# Nanobody variants against a Nitrospirota CheW-like domain-containing protein

Target, a CheW-like domain-containing protein from Nitrospirota (possibly one domain of it): MSLRGRQNSTTRPLQTASFLVVRVGLSYLALPATGVRGVLTSEEAGHEQTVTEAGSVYRQVDLARQLSIVADLSGPEMRTVLYSTGRSQGAMAVEQVVGLIDVEPNECLPLPAQFRGDERNWFGGMMLYQDQLVLILNPSWALGELSSAEAAPRGQVEQSMRATPVTLGESC

Starting binder, a nanobody (VHH): EVQLVESGGGLVQPGRSLTLSCAASGFTFSNYIMGWYRQAPGKQRELVAAILFSFTIYADSVKGRFTISRDNAKNSIYLQMNSLRPEDTALYYCAAKDLQRNVLYWGQGTQVTVSS

The two are predicted to dock like this:
């Protein structure tokens, strides 16, 4: 792992985006690092339905269940990632935190057409990391911001379109 | 304003240890990836170690010998360098990546020389 794209110096914005790469079951997922608020062990996170850290409350999110992934969260590599989008926040248990990487825009790929329906709301794109396919998780979806009220309107030209739904997922 | 001040460099014999420190001011660590980079003469600057909250990463060449840590009360990060080798000779920089503004800050660097 490396922080690629490091250039410079002082106050100029970088062109890369940082991601925390995690594993849940057999799936590798990336979270935009800007929303990470903590990476806790199970002892630090406790067993309650909420986790309090630095004065903020994070509700436990069963990410494996939301993704329909079989996961084993009893191992020593397990971590709880505290995450905030600014509008919502939650605590997501993962089997392992695998990496922290910087990604150039051209290394982020759109979801292929094989992803259809609701799955296209779960992820904002994909990338390759150490020869593994990594799906970029949409934090707004993971934290419950994309409810059924956000579903496409029925039969309506409802093309009164909302703004682009997941900009942080502007992928990178 | 973000400021990063490294210290702890020096001349040391192979096989010995050295601890680098970086005192940070002007921000809290919670929104930053903190790290150590190094640049040897004639080589590109390379990542040595980085830390985000409790998660750490290391370059392959230093795994098992170097440890990055942080002390939030002192607003500082450290690099414990054990089993030093001549090829670890470099100018070592503290770096901070502001994840919200997507900006990278650098310190001035501290020289580490490993030589008999």
């Amino acid at each position: 792992m490396s922080l690629r794209g490091r250039q410079n110096s002082t106050t100029r914005p970088l062109q890369t985006a940082s991601f925390l790469v995690v594993r849940v079951g057999l799936s590798y997922l990336a979270l935009p690092a800007t929303g990470v608020r903590g990476v806790l062990t199970s002892e630090e996170a406790g067993h309650e339905q909420t986790v309090t850290e630095a004065g903020s409350v994070y509700r436990q999110v069963d990410l494996a269940r939301q993704l329909s992934i079989v996961a084993d969260l009893s191992g020593p590599e397990m971590r709880t990632v505290l995450y905030s989008t600014g509008r919502s926040q939650g605590a997501m248990a993962v089997e392992q935190v695998v990496g922290l990487i910087d990604v150039e825009p051209n290394e982020c790929l759109p979801l292929p057409a094989q992803f259809r329906g609701d799955e296209r709301n779960w992820f904002g794109g994909m990338m390759l990391y150490q020869d593994q396919l990594v799906l970029i998780l949409n934090p707004s979806w993971a934290l419950g911001e994309l409810s059924s009220a956000e579903a496409a309107p029925r039969g309506q030209v409802e093309q009164s379109m909302r703004a682009t739904p997941v900009t942080l997922g502007e992928s990178c | 304003e973000v400021q990063l001040v490294e210290s702890g460099g020096g001349l040391v014999q192979p096989g010995r240890s050295l601890t680098l420190s970086c005192a940070a001011s002007g921000f809290t660590f919670s929104n930053y990836i903190m790290g150590w980079y190094r640049q040897a003469p004639g080589k590109q600057r390379e990542l040595v170690a980085a830390i985000l909250f409790s998660f750490t990463i290391y370059a392959d060449s230093v795994k098992g010998r170097f440890t990055i840590s942080r002390d939030n009360a002192k607003n500082s990060i450290y690099l414990q360098m054990n089993s030093l080798r001549p090829e670890d000779t470099a100018l070592y920089y503290c770096a901070a990546k502001d994840l919200q503004r997507n900006v990278l800050y650098w310190g001035q660097g501290t020289q580490v020389t490993v030589s008999s």

Residues are numbered sequentially along each chain, not by an antibody scheme. The binder's CDR2 lies against target V36–V39, L20 and V97–L100, a surface made largely of strands. CDR3 meets the stretch around target L14, the strand residues S18 and D102, and the helical A33 and T34.

All structures and binding outcomes here are computed predictions, not measurements. Each trial alters the best design so far, called the template, and is compared with it.

## CDR1 and target L100

In trial 1, variant I33L shows a large loss in predicted affinity. Binder I33 rests against target L100, and with leucine there the complex has no reliable predicted arrangement. The two side chains are equal in size and similarly hydrophobic, so the position may depend on isoleucine's branching close to the backbone.

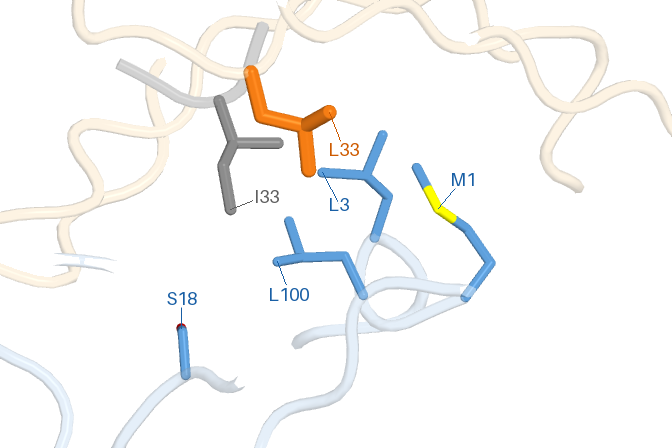
Binder change I33L, with the old side chain in gray, the new one in orange, and target M1, L3, S18 and L100 in blue. These views use one predicted model apiece and draw its polar contacts as dashes; the text counts only contacts that most of the models share.

## CDR2 on the target strands

After F53N in trial 2, the binder is expected to bind much more loosely. The ring of binder F53 covers target V36, R37 and G38, whereas the variant cannot be placed with confidence. A small polar amide is probably a poor substitute for a broad nonpolar face on this surface.

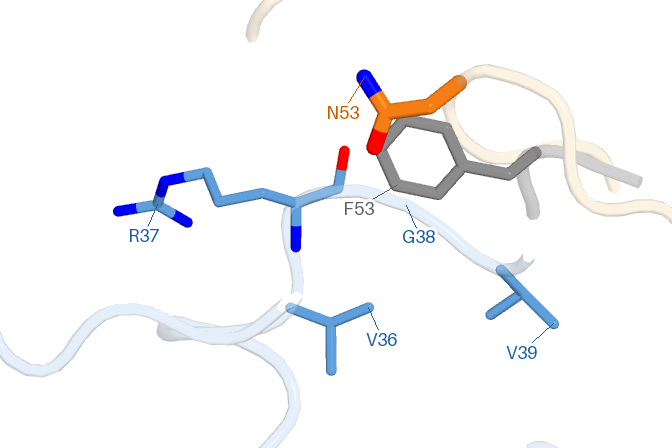
Binder change F53N beside target V36, R37, G38 and V39.

Trial 3 introduces F55V+N102D, and computed affinity worsens sharply. In the template, binder F55 contacts target L20 and V97–L100, while binder N102 in CDR3 hydrogen-bonds to the backbone of target L14 and T16. The variant yields no dependable structure of the complex, and this trial alone cannot separate the smaller side chain from the added charge.

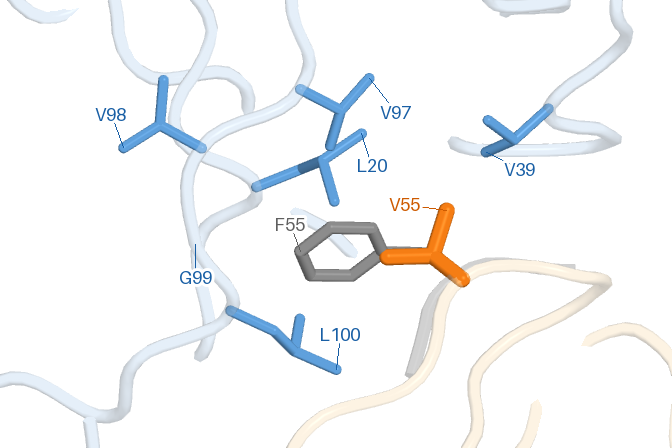
Binder change F55V, overlaid on the template's pose, with target L20, V39 and V97–L100.

In trial 4, the variant with F55V alone is predicted to perform far better than the template, and it becomes the new template. Valine keeps contact with target L20 and V97, gives up V98–L100 and reaches V39. A compact side chain seems to fit this hydrophobic patch better than a ring. The comparison also points to N102D as the cause of the preceding loss, perhaps because aspartate's side chain cannot donate hydrogen bonds to the target backbone.

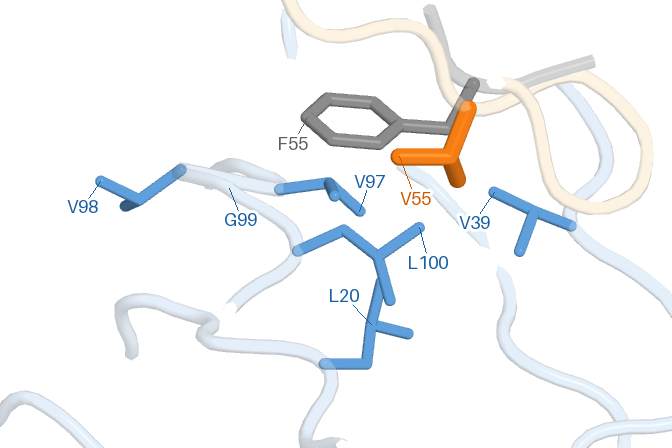
Binder change F55V among target L20, V39 and V97–L100.

F53I, in trial 5, is expected to come out far behind the template. Isoleucine touches the same target residues as phenylalanine, V36, R37 and G38, so the contacts do not explain the loss. Together with F53N, the result suggests that a flat ring matters here, possibly because it can lie close over the target's glycine.

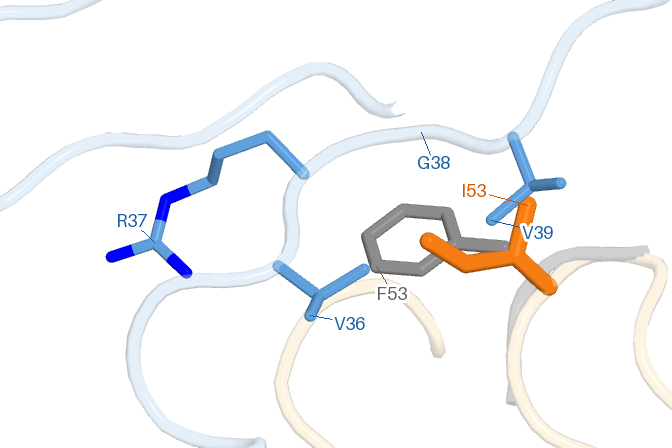
Binder change F53I beside target V36–V39.

For trial 6, the model suggests that L52G+I57V leaves affinity much lower than before. Binder L52 lies against target V36 and L100, and binder I57 against G99 and L100, but the variant's placement is uncertain. Both changes remove nonpolar surface near target L100, and glycine may also loosen CDR2. Neither can be blamed individually.

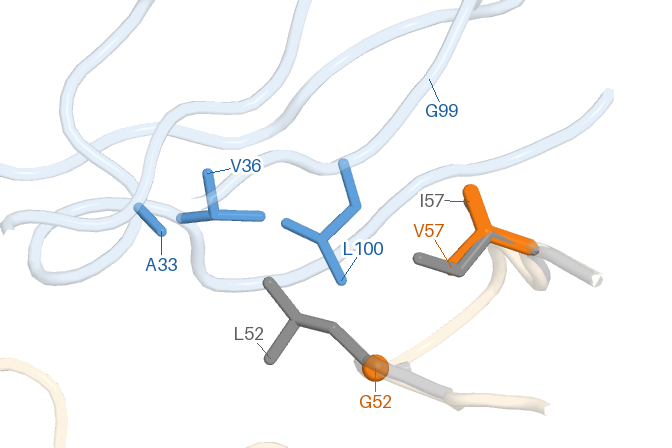
Binder changes L52G+I57V, overlaid on the template's pose, with target A33, V36, G99 and L100.

## The target's L14 loop and L100–D102 strand

In trial 7, variant N102V gives a large loss in modelled affinity. Valine retains the main-chain hydrogen bond and packing with target L14, but cannot make asparagine's side-chain bonds to the backbone of L14 and T16. Binder K97 also loses a hydrogen bond it makes to target T16 in the template. The loss of these polar links is a plausible cause.

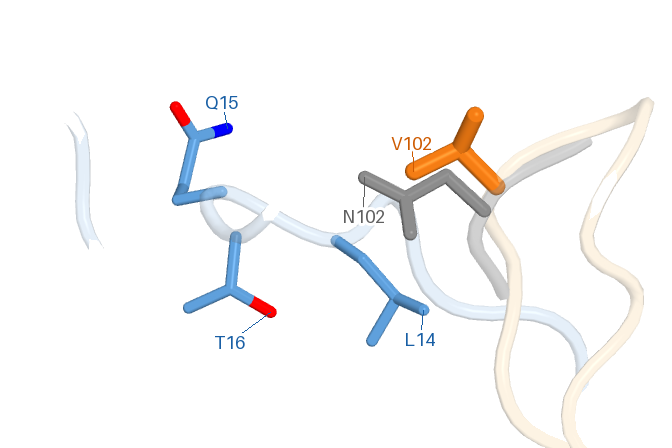
Binder change N102V beside target L14, Q15 and T16.

After I57F in trial 8, the binder is predicted to bind more loosely. Binder I57 sits against target G99 and L100, whereas phenylalanine only grazes L100. The larger side chain thus makes less contact, suggesting that the ring cannot settle against this strand.

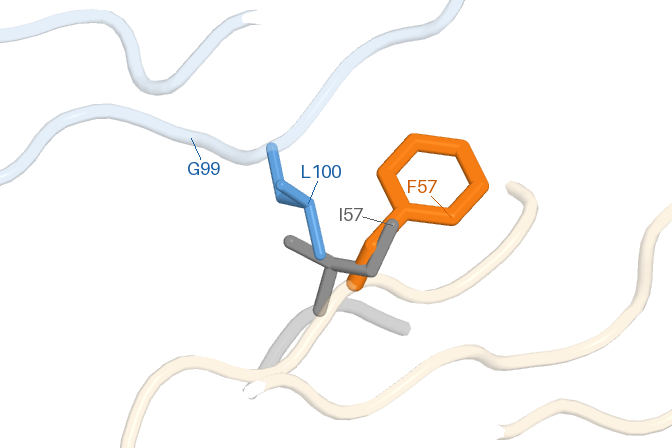
Binder change I57F beside target G99 and L100.

Trial 9 introduces K97Y, and predicted affinity falls steeply. Binder K97, in CDR3, forms a salt bridge with target D102, hydrogen-bonds to T16 and S18, and leans on L14. No trustworthy pose emerges with tyrosine. It lacks lysine's positive charge and flexibility, which probably suit this acidic, hydroxyl-rich site.

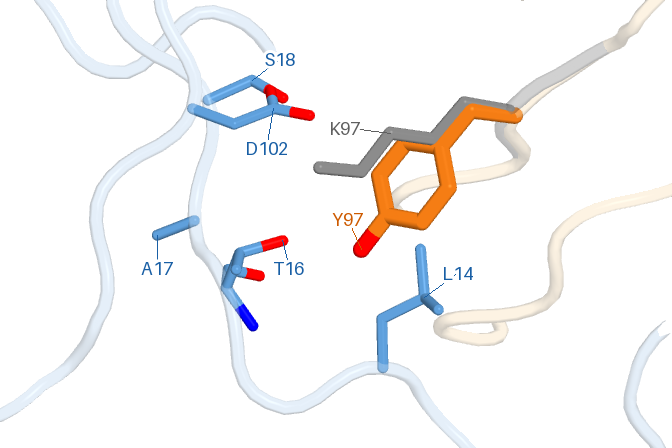
Binder change K97Y, overlaid on the template's pose, with target L14, T16, S18 and D102.

In trial 10, the I57T variant performs better than the template in the prediction and is carried forward alongside F55V. Threonine exchanges isoleucine's packing against target G99 and L100 for a hydrogen bond to the L100 backbone. The binder shifts, and its V55 now reaches those same target residues. The gain may come from adding a polar bond while a neighbor takes over the nonpolar contact.

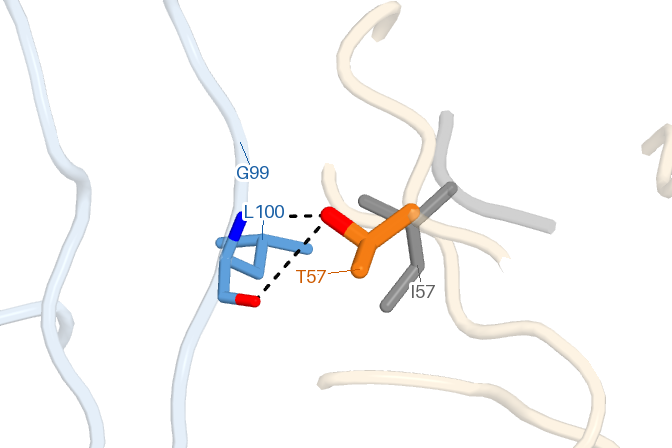
Binder change I57T beside target G99 and L100.

## CDR3 along target T10–L14, and CDR2 near V36

V103A, in trial 11, is expected to come out about level with the template, which stays unchanged. Binder V103 only brushes target L14, and alanine contacts T10 instead. Valine appears to contribute little here, so shortening it costs little.

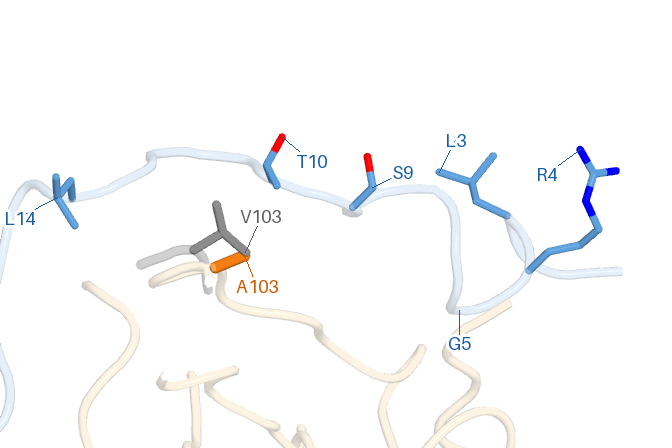
Binder change V103A with target L3–G5, S9, T10 and L14.

For trial 12, the model suggests that L52I+N102L leaves affinity far lower than before. The pose moves, and binder I52 keeps target L100 but loses V36. Binder N102, which in this template only rests against target L14, gives way to a leucine that makes a main-chain hydrogen bond there without the packing. Either lost contact could contribute, and their effects are not separable.

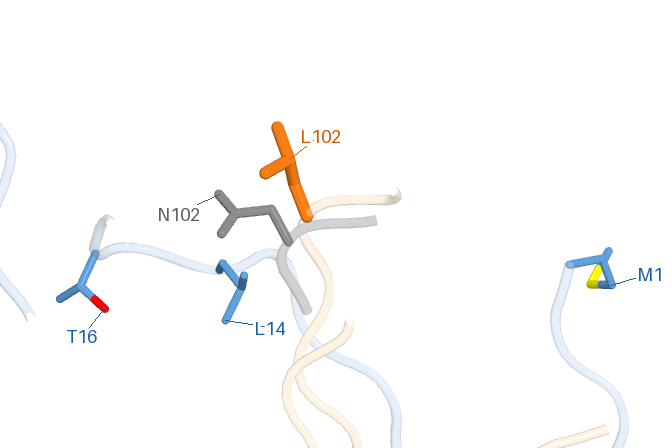
Binder change N102L with target M1, L14 and T16.

In trial 13, variant V103M+L104S shows a gain in predicted affinity, and both changes join the template. Methionine extends along target T11, R12 and P13, where valine had only marginal contact with L14. Serine trades leucine's packing against target L14 for main-chain and side-chain hydrogen bonds to the R12 backbone. Closer pairing with this strand seems to outweigh the loss of binder K97's hydrogen bond to target S18, although neither change can be credited alone.

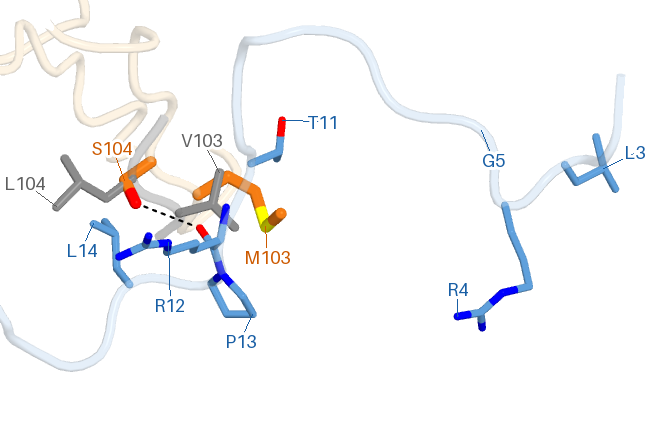
Binder changes V103M+L104S with target L3–G5 and T11–L14.

## The surfaces around target V39, L100 and L14

After V55I in trial 14, the binder is expected to bind more loosely. Both side chains contact target L20, V39, V97, G99 and L100, so the contacts offer no explanation. Since valine also outranks phenylalanine here, the patch may have little room for anything larger.

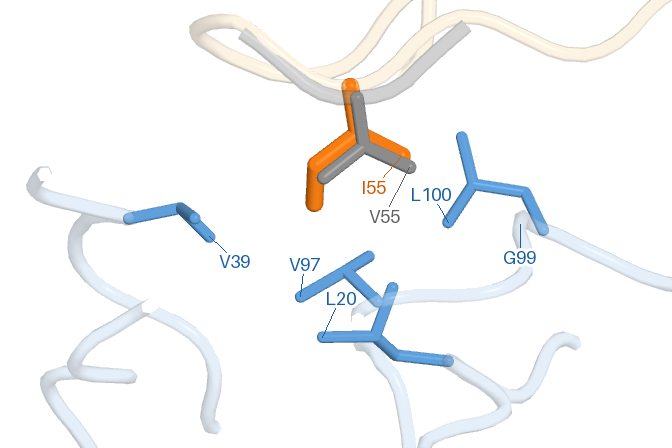
Binder change V55I among target L20, V39, V97, G99 and L100.

Trial 15 introduces L52F, and computed affinity worsens. Phenylalanine keeps leucine's contacts with target V36 and L100 and adds A33, but the binder repositions. Its V55 leaves target L100, and its K97 and N102 no longer lie against target L14. The added bulk apparently gains a local contact at the expense of the fit elsewhere.

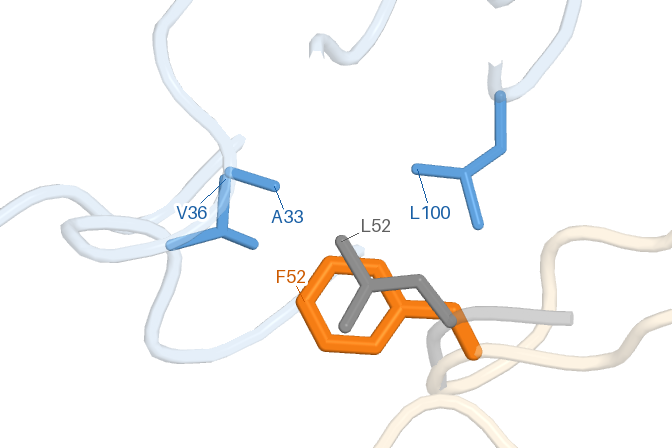
Binder change L52F beside target A33, V36 and L100.

In trial 16, the L52P+N102D variant is predicted to perform far worse than the template. Binder L52 normally contacts target V36 and L100, and binder N102 pairs with L14, but the variant has no well-defined binding position. Proline may distort CDR2, and aspartate is already implicated by trials 3 and 4. The share due to each is unknown.

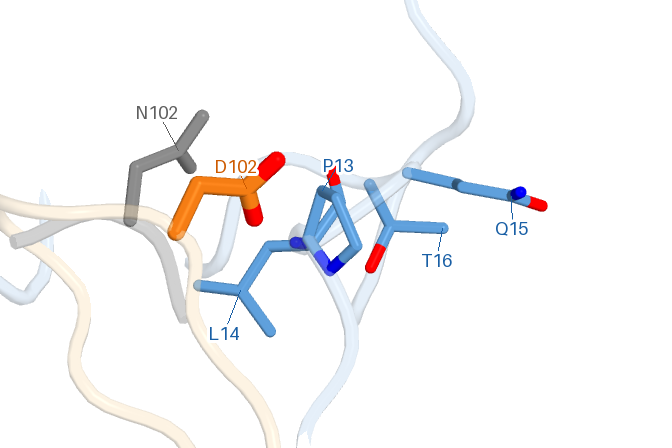
Binder change N102D, overlaid on the template's pose, with target P13–T16.

S54I+N102Q, in trial 17, is expected to come out behind the template. Isoleucine replaces the hydrogen bond from binder S54 to the target V39 backbone with nonpolar contact at the same residue. Glutamine keeps the main-chain bond to target L14 but loses the packing, and binder W106 no longer rests against target T10. Either the missing hydroxyl or the longer amide could account for the loss.

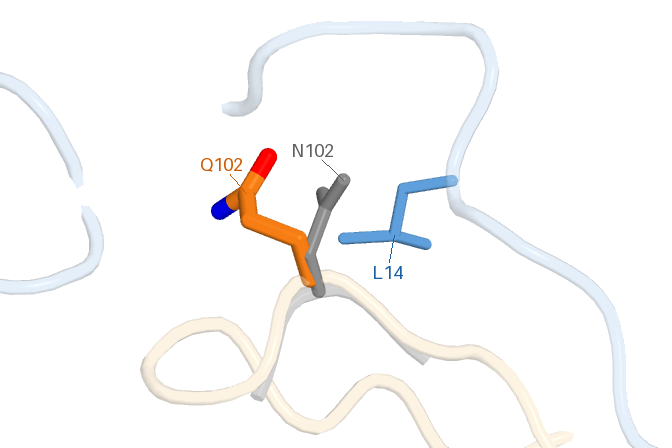
Binder change N102Q beside target L14.

## The interface as a whole

The best design is the variant from trial 13, which carries F55V+I57T+V103M+L104S. It ranks far above the starting design in predicted binding, and its interface is modelled with confidence.

Its sequence: EVQLVESGGGLVQPGRSLTLSCAASGFTFSNYIMGWYRQAPGKQRELVAAILFSVTTYADSVKGRFTISRDNAKNSIYLQMNSLRPEDTALYYCAAKDLQRNMSYWGQGTQVTVSS

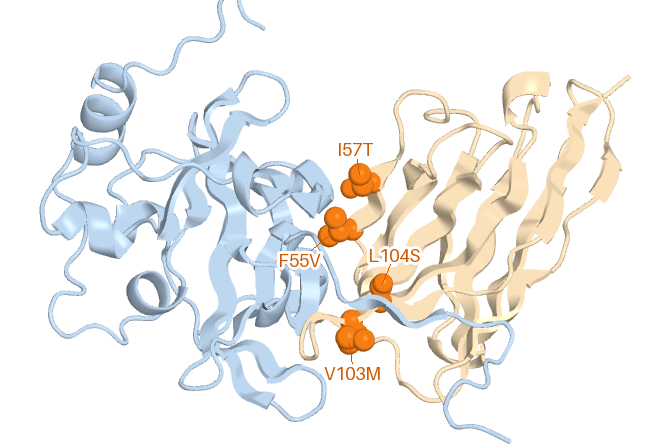
The whole final complex, with the target in pale blue, the binder in pale orange and side chains that differ from the start as orange spheres.

In CDR1 and CDR2, the predictions favor nonpolar side chains of closely matched shape: binder I33 against target L100, binder L52 against V36 and L100, a flat F53 over V36–G38, and a compact V55 on the patch around target L20, V39 and V97. Small hydroxyl residues complete this face, with binder S54 and T57 bonding to the backbone of target V39 and L100, respectively. The evidence for serine comes only from a paired change.

In CDR3, they favor a positive lysine at binder position 97 opposite target D102, and asparagine at binder position 102 beside target L14. Binder M103 and S104 are favored as a pair, supplying a long nonpolar side chain along target T11–P13 and hydrogen bonds to the R12 backbone.

The predictions argue against extra bulk at binder positions 52, 55 and 57, removing the ring at 53, tyrosine at 97, and an acidic or nonpolar residue at 102. Even conservative changes such as I33L and V55I lower predicted affinity, so this target appears to need the matching side-chain shape as well as the matching chemistry.